# Nanobody variants against a bacterial TfoX N-terminal domain protein

The target is a bacterial TfoX N-terminal domain-containing protein, and the sequence used here may be just one domain of it.

Target sequence: MIEVKVNPYRDKLESLLKKVRPRLSSTHNLEFKKCFGAVAGYVNGNIFISCGKFGVALKLPPEALAMLFKEKGVKPLKYFPNGHVKKEYAVLSQHILNEPARLKKLVNKSIKFSQK

Starting nanobody: EVQLVESGGGVVQPGGSLRLSCAASGFTFSDYDMYWYRQAAGIERELIAAISTDGDTIYVDSVKGRFTISRDNSENTMYLQMNSLRAEDTGLYYCARDNDLDSYGYFSRLEYLSWGQGTLVTVSS

Here is the predicted structure of the unmutated complex.
């Protein structure tokens, strides 16, 4: 039986990860969880990425966030439009999403940071 | 210390209603998004509703139209109005707040959330 697609945000995350091929060891367990129509990606039970109406967000260390927030189109993450800012995340611009080599470096950094 | 105390659970017939309360202390309540989770026997805790600092709400499909989450920031209290209750709504109901240090949001690992002890809801004929 062919699997029926249930969530376009899961598809977007899976396609992104297939494209950038992050560094994962044989002990890394990649999982996705759905919540309120968004999807989050986990390595070994630690969230590193999420996708929803807000776009694609990466959990990143403070120095990487500081550099990213200087760029046009990079936004703080809020799961609600008027909600609390999630301090360890940046919503990536479409420009960054269209740069596979840079995106790979950011995803690798995010996975490493999530394992701290 | 963050403290959350749930109350208002009980036994109710299918189609009935209950109102749960979550009294919060030890943090600035109005600065935090808040959550309701539930746990049925043999199942992992599941997030069912969330409310932002400004009162925006989100619900999982199974409770939409039946449950209403609300907050009163002057009373440091969050509520869950549960209507049209069904047998599958039976379980322990927990309120939760994110752990600030990790900023994981409502995708947070359960051990990072601050929890109350829960209040039991039983829907039985």
């Amino acid at each position: 039986m062919i699997e029926v697609k249930v969530n376009p945000y899961r598809d977007k995350l899976e396609s992104l990860l297939k494209k950038v091929r992050p560094r994962l060891s044989s002990t890394h367990n990649l999982e996705f969880k759905k919540c309120f129509g968004a999807v989050a990606g986990y390595v070994n039970g630690n969230i590193f990425i999420s996708c929803g109406k807000f776009g694609v967000a990466l959990k990143l260390p403070p120095e990487a966030l500081a550099m990213l927030f200087k760029e046009k189109g990079v936004k703080p993450l809020k799961y609600f439009p008027n909600g609390h800012v999630k301090k360890e995340y940046a919503v990536l611009s479409q420009h960054i999403l269209n740069e596979p080599a840079r995106l790979k470096k950011l995803v690798n950094k995010s996975i490493k940071f999530s394992q701290k | 210390e963050v403290q959350l105390v749930e109350s208002g659970g009980g036994v109710v017939q299918p189609g009935g209603s209950l109102r749960l309360s979550c009294a919060a202390s030890g943090f600035t309540f109005s600065d935090y998004d808040m959550y309701w989770y539930r746990q049925a026997a043999g199942i992992e805790r599941e997030l069912i509703a969330a409310i932002s600092t400004d009162g925006d709400t989100i619900y999982v499909d199974s409770v939409k139209g039946r449950f209403t989450i609300s907050r009163d920031n002057s009373e440091n209290t969050m509520y869950l109005q549960m209507n049209s209750l069904r047998a599958e709504d039976t379980g322990l109901y927990y309120c939760a707040r994110d752990n600030d240090l990790d900023s994981y949001g409502y995708f947070s690992r359960l051990e990072y959330l601050s929890w109350g002890q829960g209040t039991l809801v039983t829907v039985s004929s």

The site combines strands and loops. The target's strands present Cys35, Ala38, Val39, Ala40, Tyr42, Ile47 and Tyr89, while its loops supply Phe36 and a stretch that includes Tyr79, Phe80, Pro81, Asn82, His84 and Lys86. Numbering runs sequentially along each chain and follows no antibody scheme.

All the structures are models, and every effect on binding is predicted from them rather than measured. Each variant is built on and compared with the current lead, initially the starting nanobody.

## CDR2 and the middle of CDR3

Ser52Met, in the binder's CDR2, is predicted to be deleterious. Neither the starting nanobody nor this variant can be placed reliably on the target, so contacts cannot explain the difference. Ser52 stays.

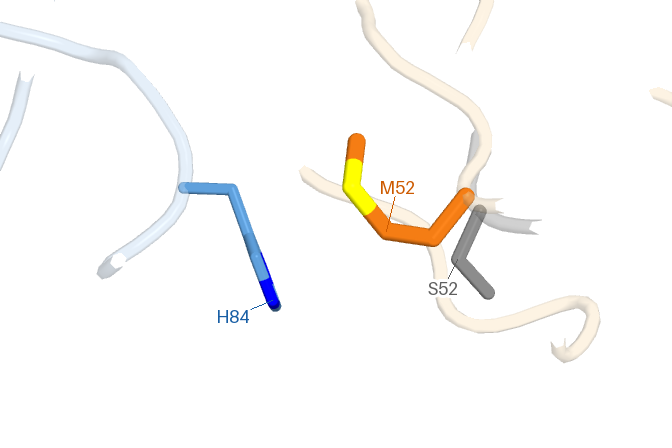
Ser52Met near target His84, with the old binder laid onto the new pose, the old side chain in gray, the new one in orange and the target in blue. These views use one predicted model apiece and draw its polar contacts as dashes; a bond that most other predictions lack is treated as absent in the text.

Ile58Pro + Gly105Asn, spanning CDR2 and CDR3, is also predicted to be deleterious. Again there is no dependable pose to read. Adding a proline and removing a glycine both restrict the backbone, which might matter, but neither can be singled out.

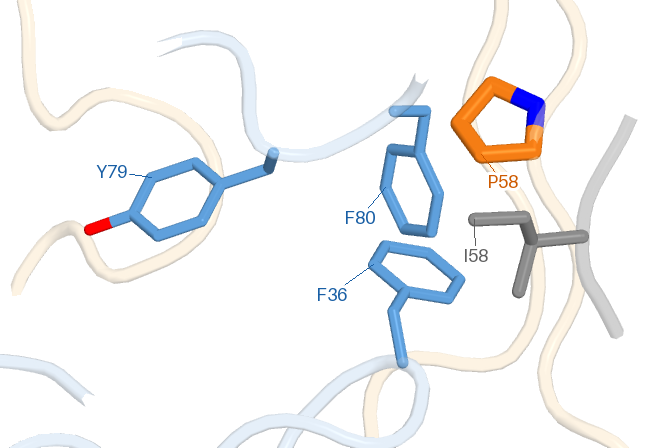
Ile58Pro with target Phe36, Tyr79 and Phe80.

For Tyr106Ile in CDR3, the predicted effect is neutral. An aromatic ring gives way to a branched aliphatic group, but with the binding mode uncertain before and after, this says little about what the position needs. The starting nanobody remains the current lead.

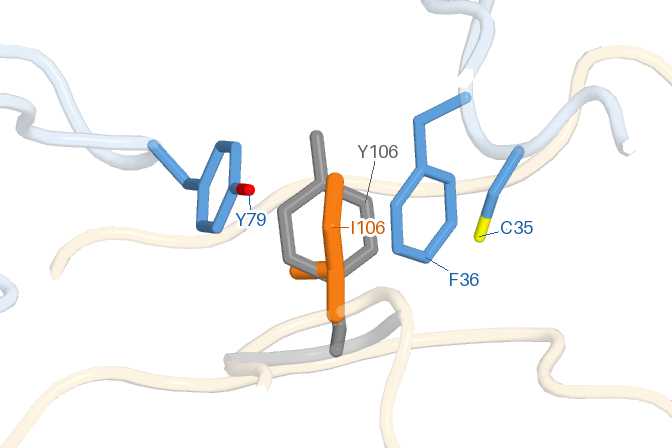
Tyr106Ile with target Cys35, Phe36 and Tyr79.

## CDR3 and the target's strands

Tyr104Ala is predicted to be strongly beneficial. The complex now has a well-defined pose, in which the binder's Ala104 only grazes target Ile47, Tyr79 and Tyr89. Such light contact is unlikely to supply the gain by itself. More probably, the tyrosine is too bulky to let CDR3 settle against the strands, and a methyl group fits. This variant becomes the current lead.

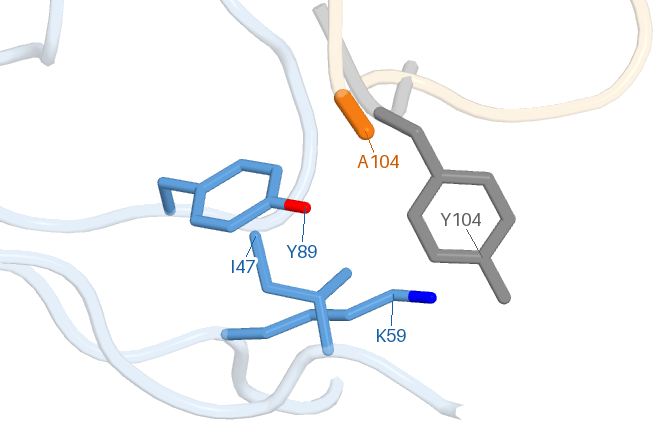
Tyr104Ala with target Ile47, Lys59 and Tyr89.

Further along CDR3, Phe107Met + Arg109Gly is predicted to be strongly deleterious. In the current lead, Phe107 lies against a largely nonpolar patch of target Cys35, Ala38, Val39, Ala40, Ile47 and Tyr79, and its backbone hydrogen-bonds to target Tyr42. The binder's Arg109 hydrogen-bonds to target Asn46 and the backbone of Gly45. The variant has no reliable placement. Flexible methionine may be a poor substitute for the flat ring, and glycine cannot make arginine's side-chain bonds, but the two costs cannot be separated.

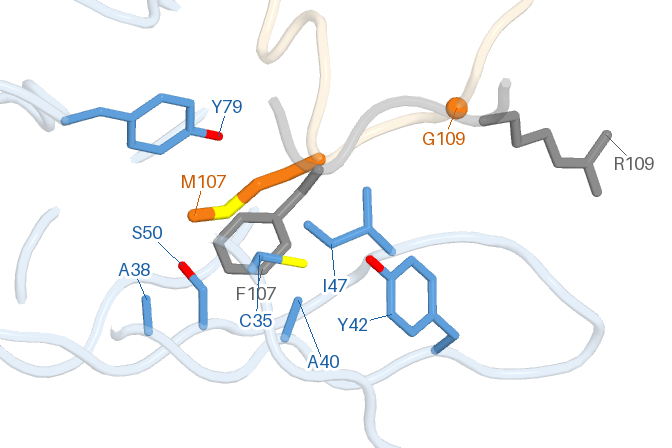
Phe107Met + Arg109Gly with target Cys35, Ala38, Ala40, Tyr42, Ile47 and Tyr79.

Ser103Gly, also in CDR3, is predicted to be beneficial. The serine hydrogen-bonds to the backbone of target Lys87 and rests on Tyr89, whereas glycine merely brushes target Lys86 and Tyr89. Elsewhere, the binder's Arg109 gains packing against target Gly45. The local contacts do not explain an improvement, although glycine's backbone freedom may let the whole loop sit more comfortably. Gly103 joins Ala104 in the current lead.

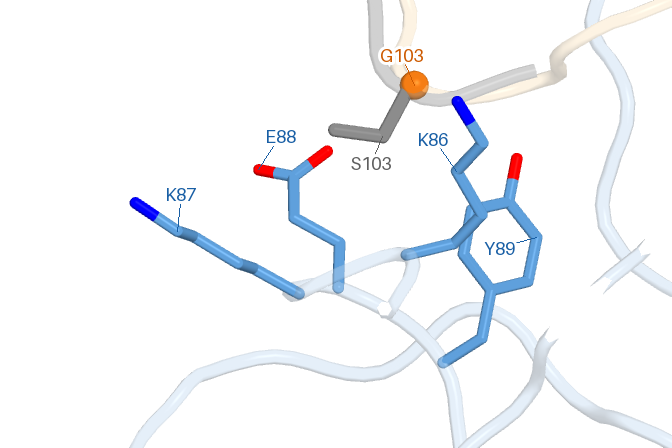
Ser103Gly with target Lys86, Lys87, Glu88 and Tyr89.

## Around target Phe36 and Phe80

In CDR2, the predicted effect of Ala50Phe is strongly deleterious. The binder's Ala50 tucks against target Phe36 and Phe80, and with phenylalanine there the pose becomes uncertain. Another ring might seem a natural partner for these aromatics, but the space apparently accommodates little more than a methyl group.

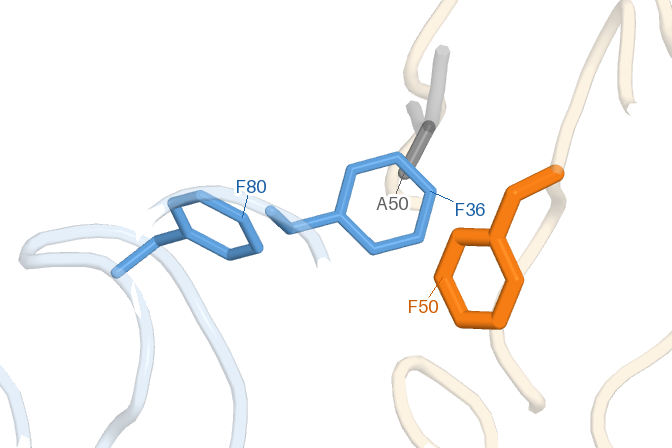
Ala50Phe with target Phe36 and Phe80.

Asp56Met, in the same loop, is predicted to be deleterious. The aspartate lies against target Phe80 and Asn82 and hydrogen-bonds to the Asn82 backbone. Methionine keeps Phe80 and reaches target Pro81, but lets go of Asn82. The new nonpolar contact seems not to repay the loss of a polar anchor.

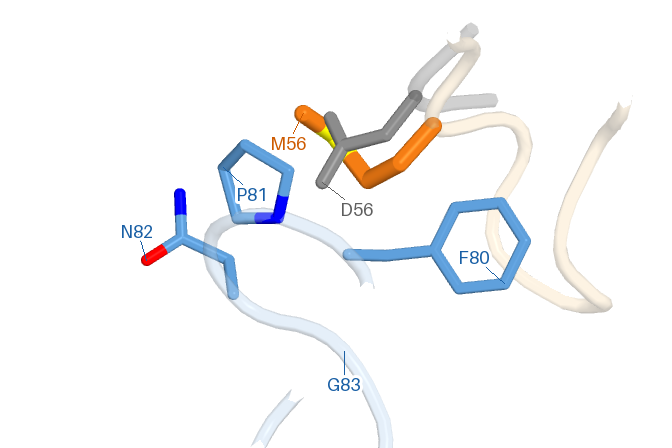
Asp56Met with target Phe80, Pro81, Asn82 and Gly83.

Back in CDR3, Tyr106Gly is predicted to be strongly deleterious. The tyrosine spans target Cys35, Phe36, Tyr79 and Phe80, bridging separate segments of the chain, and without it no convincing pose emerges. The ring probably holds this aromatic cluster against the binder. The earlier neutral result for isoleucine comes from a background that still has Tyr104 and no settled interface to lose.

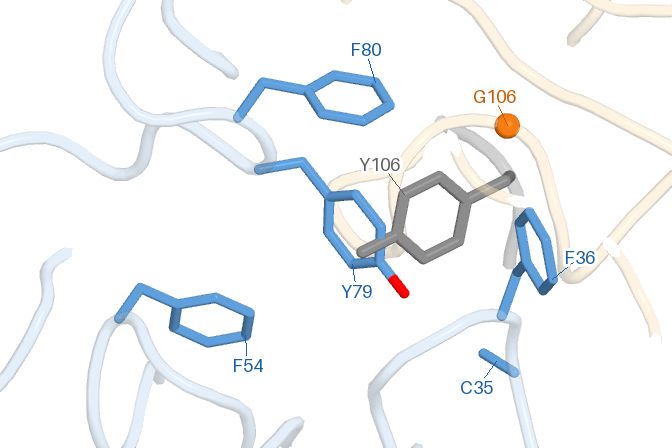
Tyr106Gly with target Cys35, Phe36, Phe54, Tyr79 and Phe80.

## Where CDR2 and CDR3 meet the target

Ser52Met + Gly103Arg is predicted to be strongly deleterious. In the current lead, Ser52 sits against target Phe80, and Gly103 skims target Lys86 and Tyr89. With long side chains at both positions, the binder's placement is no longer reliable. Crowding at either is plausible, and Ser52Met is also unfavorable alone in the starting background.

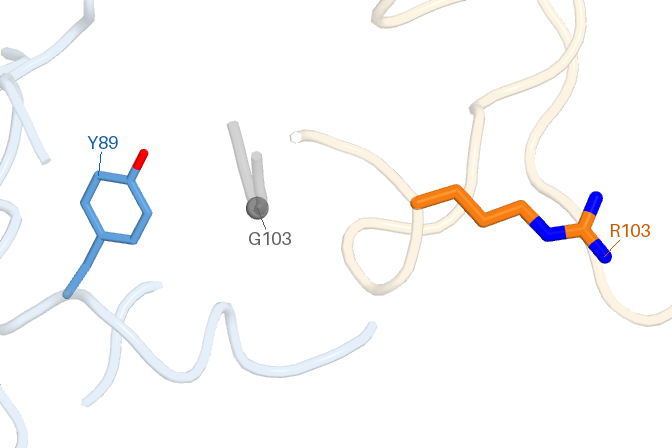
Gly103Arg near target Tyr89, with the variant laid onto the earlier design's pose.

The prediction for Ala50Tyr + Ala104Met is likewise strongly deleterious. The binder's Ala50 contacts target Phe36 and Phe80, and Ala104 now nestles against target Ile47. Enlarging both leaves the binding mode unresolved. This agrees with the single substitutions, in which alanine outperforms an aromatic residue at each position, but it does not show whether Met104 alone would be tolerated.

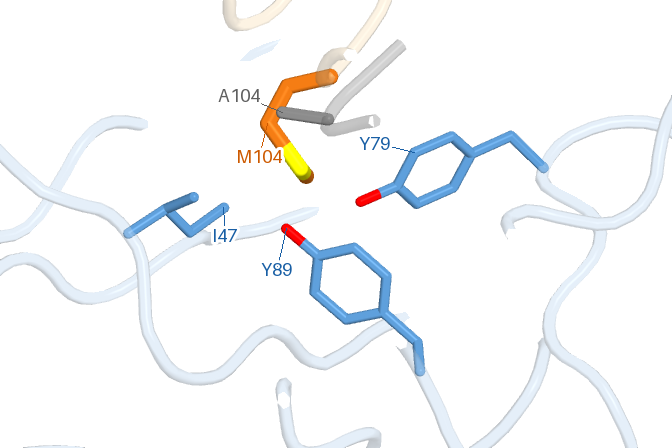
Ala104Met with target Ile47, Tyr79 and Tyr89.

Together, Asp56Ser + Asp98Tyr are predicted to be strongly deleterious. Ser56 still touches target Phe80 but loses the packing and hydrogen bond with Asn82. In CDR3, residue 98 makes only glancing contact with target Lys86 either way, though tyrosine removes a negative charge near that lysine. The binder's framework Leu47 also loses contact with target Cys35, so the cost may be spread across the interface.

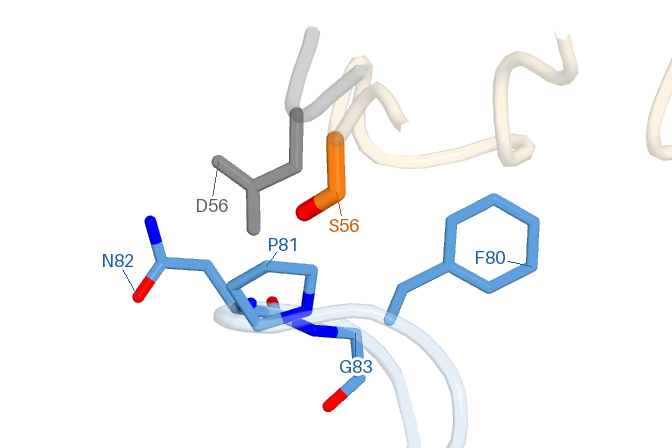
Asp56Ser with target Phe80, Pro81, Asn82 and Gly83.

## CDR2 along target Phe80 and Asn82

Asp54Gly + Ile58Leu is predicted to be beneficial. Where Asp54 hardly reaches target Asn82, Gly54 forms a backbone-to-backbone hydrogen bond with it. Leu58 covers target Phe36 and Phe80, as isoleucine does. Other binder residues gain contacts too: Thr53 meets target His84, Asp56 meets target Pro81, and the Asp102 backbone hydrogen-bonds to target Tyr89. Glycine may allow a closer approach, but leucine could also adjust the fit. Both are carried into the current lead.

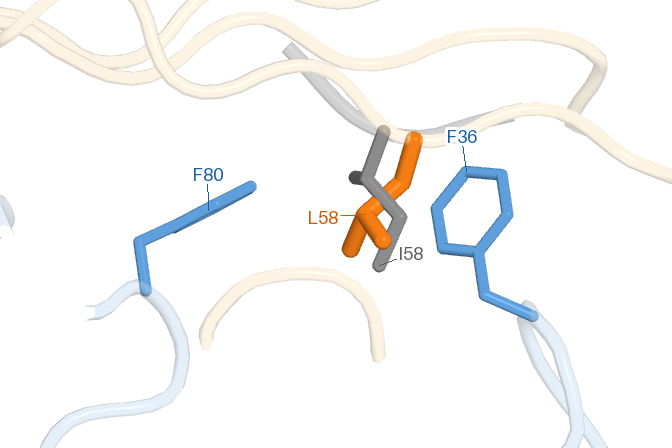
Ile58Leu with target Phe36 and Phe80.

On this background, Asp56Leu is predicted to be strongly deleterious. The aspartate now hydrogen-bonds to both the backbone and the side chain of target Asn82. Leucine, similar in shape but nonpolar, retains target Phe80 and Pro81 while losing Asn82 entirely. As with methionine, the likely lesson is that packing cannot replace these hydrogen bonds.

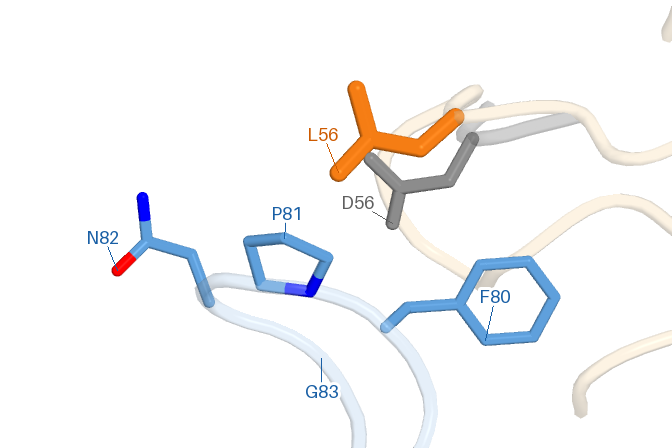
Asp56Leu with target Phe80, Pro81, Asn82 and Gly83.

Ala50Ser is predicted to be deleterious. Serine keeps alanine's contact with target Phe36 but loses the one with Phe80. A hydroxyl is probably poorly satisfied between nonpolar rings. Taken with the aromatic substitutions, this suggests that position 50 needs to be both small and nonpolar.

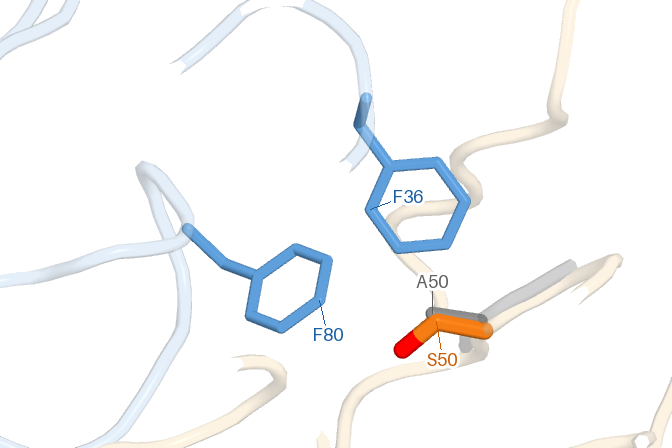
Ala50Ser with target Phe36 and Phe80.

## The target segment from Tyr79 to Tyr89

For Gly54Ile + Gly105Tyr, the predicted effect is strongly deleterious. In the current lead, Gly54 makes its backbone bond to target Asn82, and Gly105 lightly touches target Tyr79 and Lys86. The variant cannot be positioned with confidence. Either glycine may permit a close approach or a backbone turn that a bulky residue prevents.

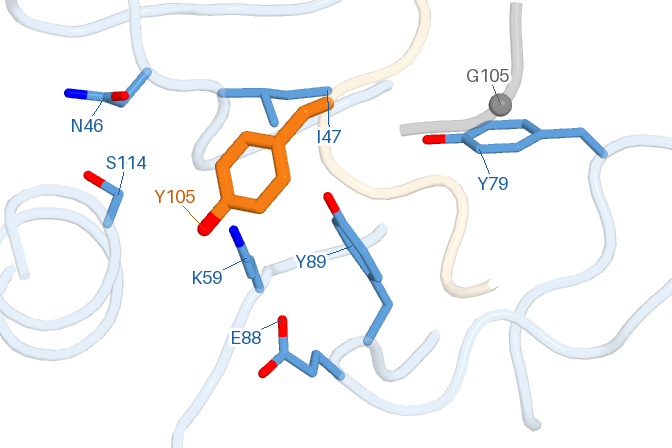
Gly105Tyr among target Asn46, Ile47, Lys59, Tyr79, Glu88 and Tyr89, with the variant laid onto the earlier design's pose.

Asp33Asn + Asp56Glu, in CDR1 and CDR2, is predicted to be deleterious. Asn33 has only marginal contact with target Phe80, against which Asp33 packs. Glu56 preserves the hydrogen bonds to target Asn82 but loses Pro81, and the binder's Thr53 parts from target His84. The longer acid may hold CDR2 slightly further out, although the change at position 33 could equally be responsible.

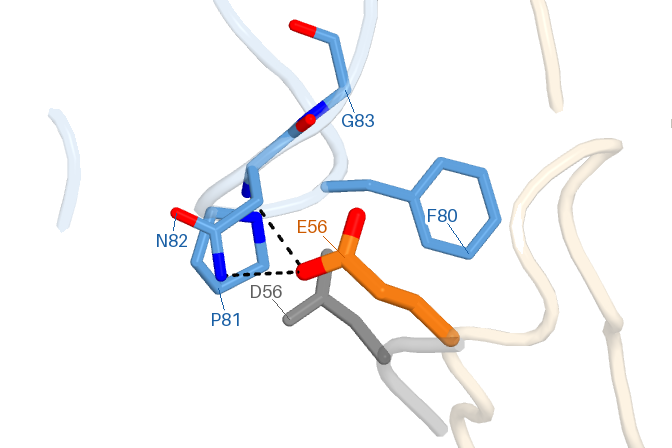
Asp56Glu with target Phe80, Pro81, Asn82 and Gly83.

In CDR3, Gly103Leu is predicted to be strongly deleterious. Glycine only grazes target Tyr79, Lys86 and Tyr89, whereas leucine packs against target Lys87 and Glu88 and hydrogen-bonds through its backbone to Tyr89. However, the salt bridge between the binder's Asp100 and target Lys86 disappears. As with serine, a side chain here seems to gain local contacts at the expense of the wider loop's fit.

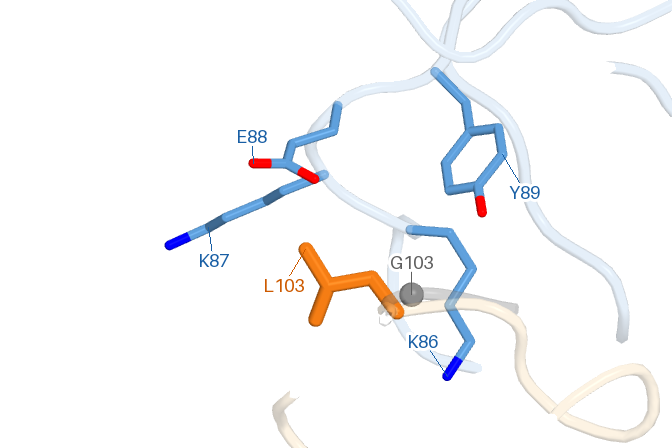
Gly103Leu with target Lys86, Lys87, Glu88 and Tyr89.

## The whole interface

The best design of the series carries Asp54Gly + Ile58Leu + Ser103Gly + Tyr104Ala. It has a confidently modelled interface and is predicted to bind far better than the starting nanobody.

Final sequence: EVQLVESGGGVVQPGGSLRLSCAASGFTFSDYDMYWYRQAAGIERELIAAISTGGDTLYVDSVKGRFTISRDNSENTMYLQMNSLRAEDTGLYYCARDNDLDGAGYFSRLEYLSWGQGTLVTVSS

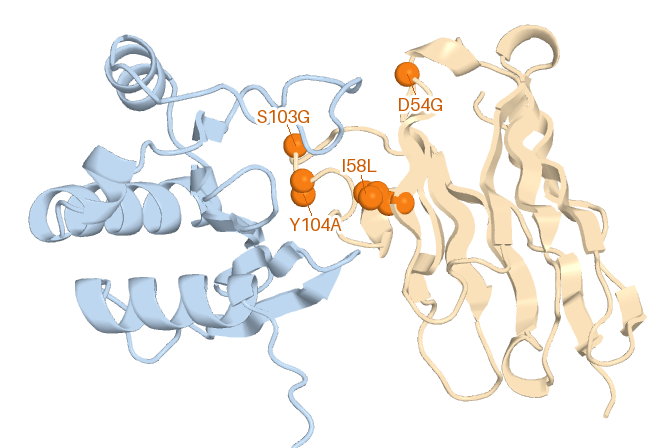
The final complex, with the target in pale blue, the binder in pale orange and the side chains that differ from the start as orange spheres.

The predictions favor a binder with an aromatic core in CDR3: Phe107 on the target's nonpolar strand surface, and Tyr106 across target Cys35, Phe36, Tyr79 and Phe80. Around target Phe36 and Phe80, they favor a small nonpolar Ala50, supported by the binder's Asp33, Ser52 and aliphatic Leu47, Leu58 and Val60.

Polar contacts flank that core. The best supported is the binder's Asp56, whose short carboxylate side chain hydrogen-bonds to target Asn82, alongside the backbone of Gly54. In the final model, the binder's Asp98 and Asp100 also form salt bridges with target Lys86, and Arg109 bonds to the backbone of target Gly45, though no variant tests these residues alone.

The predictions also favor keeping binder positions 103 to 105 small, with the clearest evidence for Gly103 and Ala104. They argue against bulk at 50, 52, 103 or 104, a nonpolar residue at 56, and stripping the CDR3 aromatics. On this target, small residues appear to earn their place by letting their neighbors reach the surface.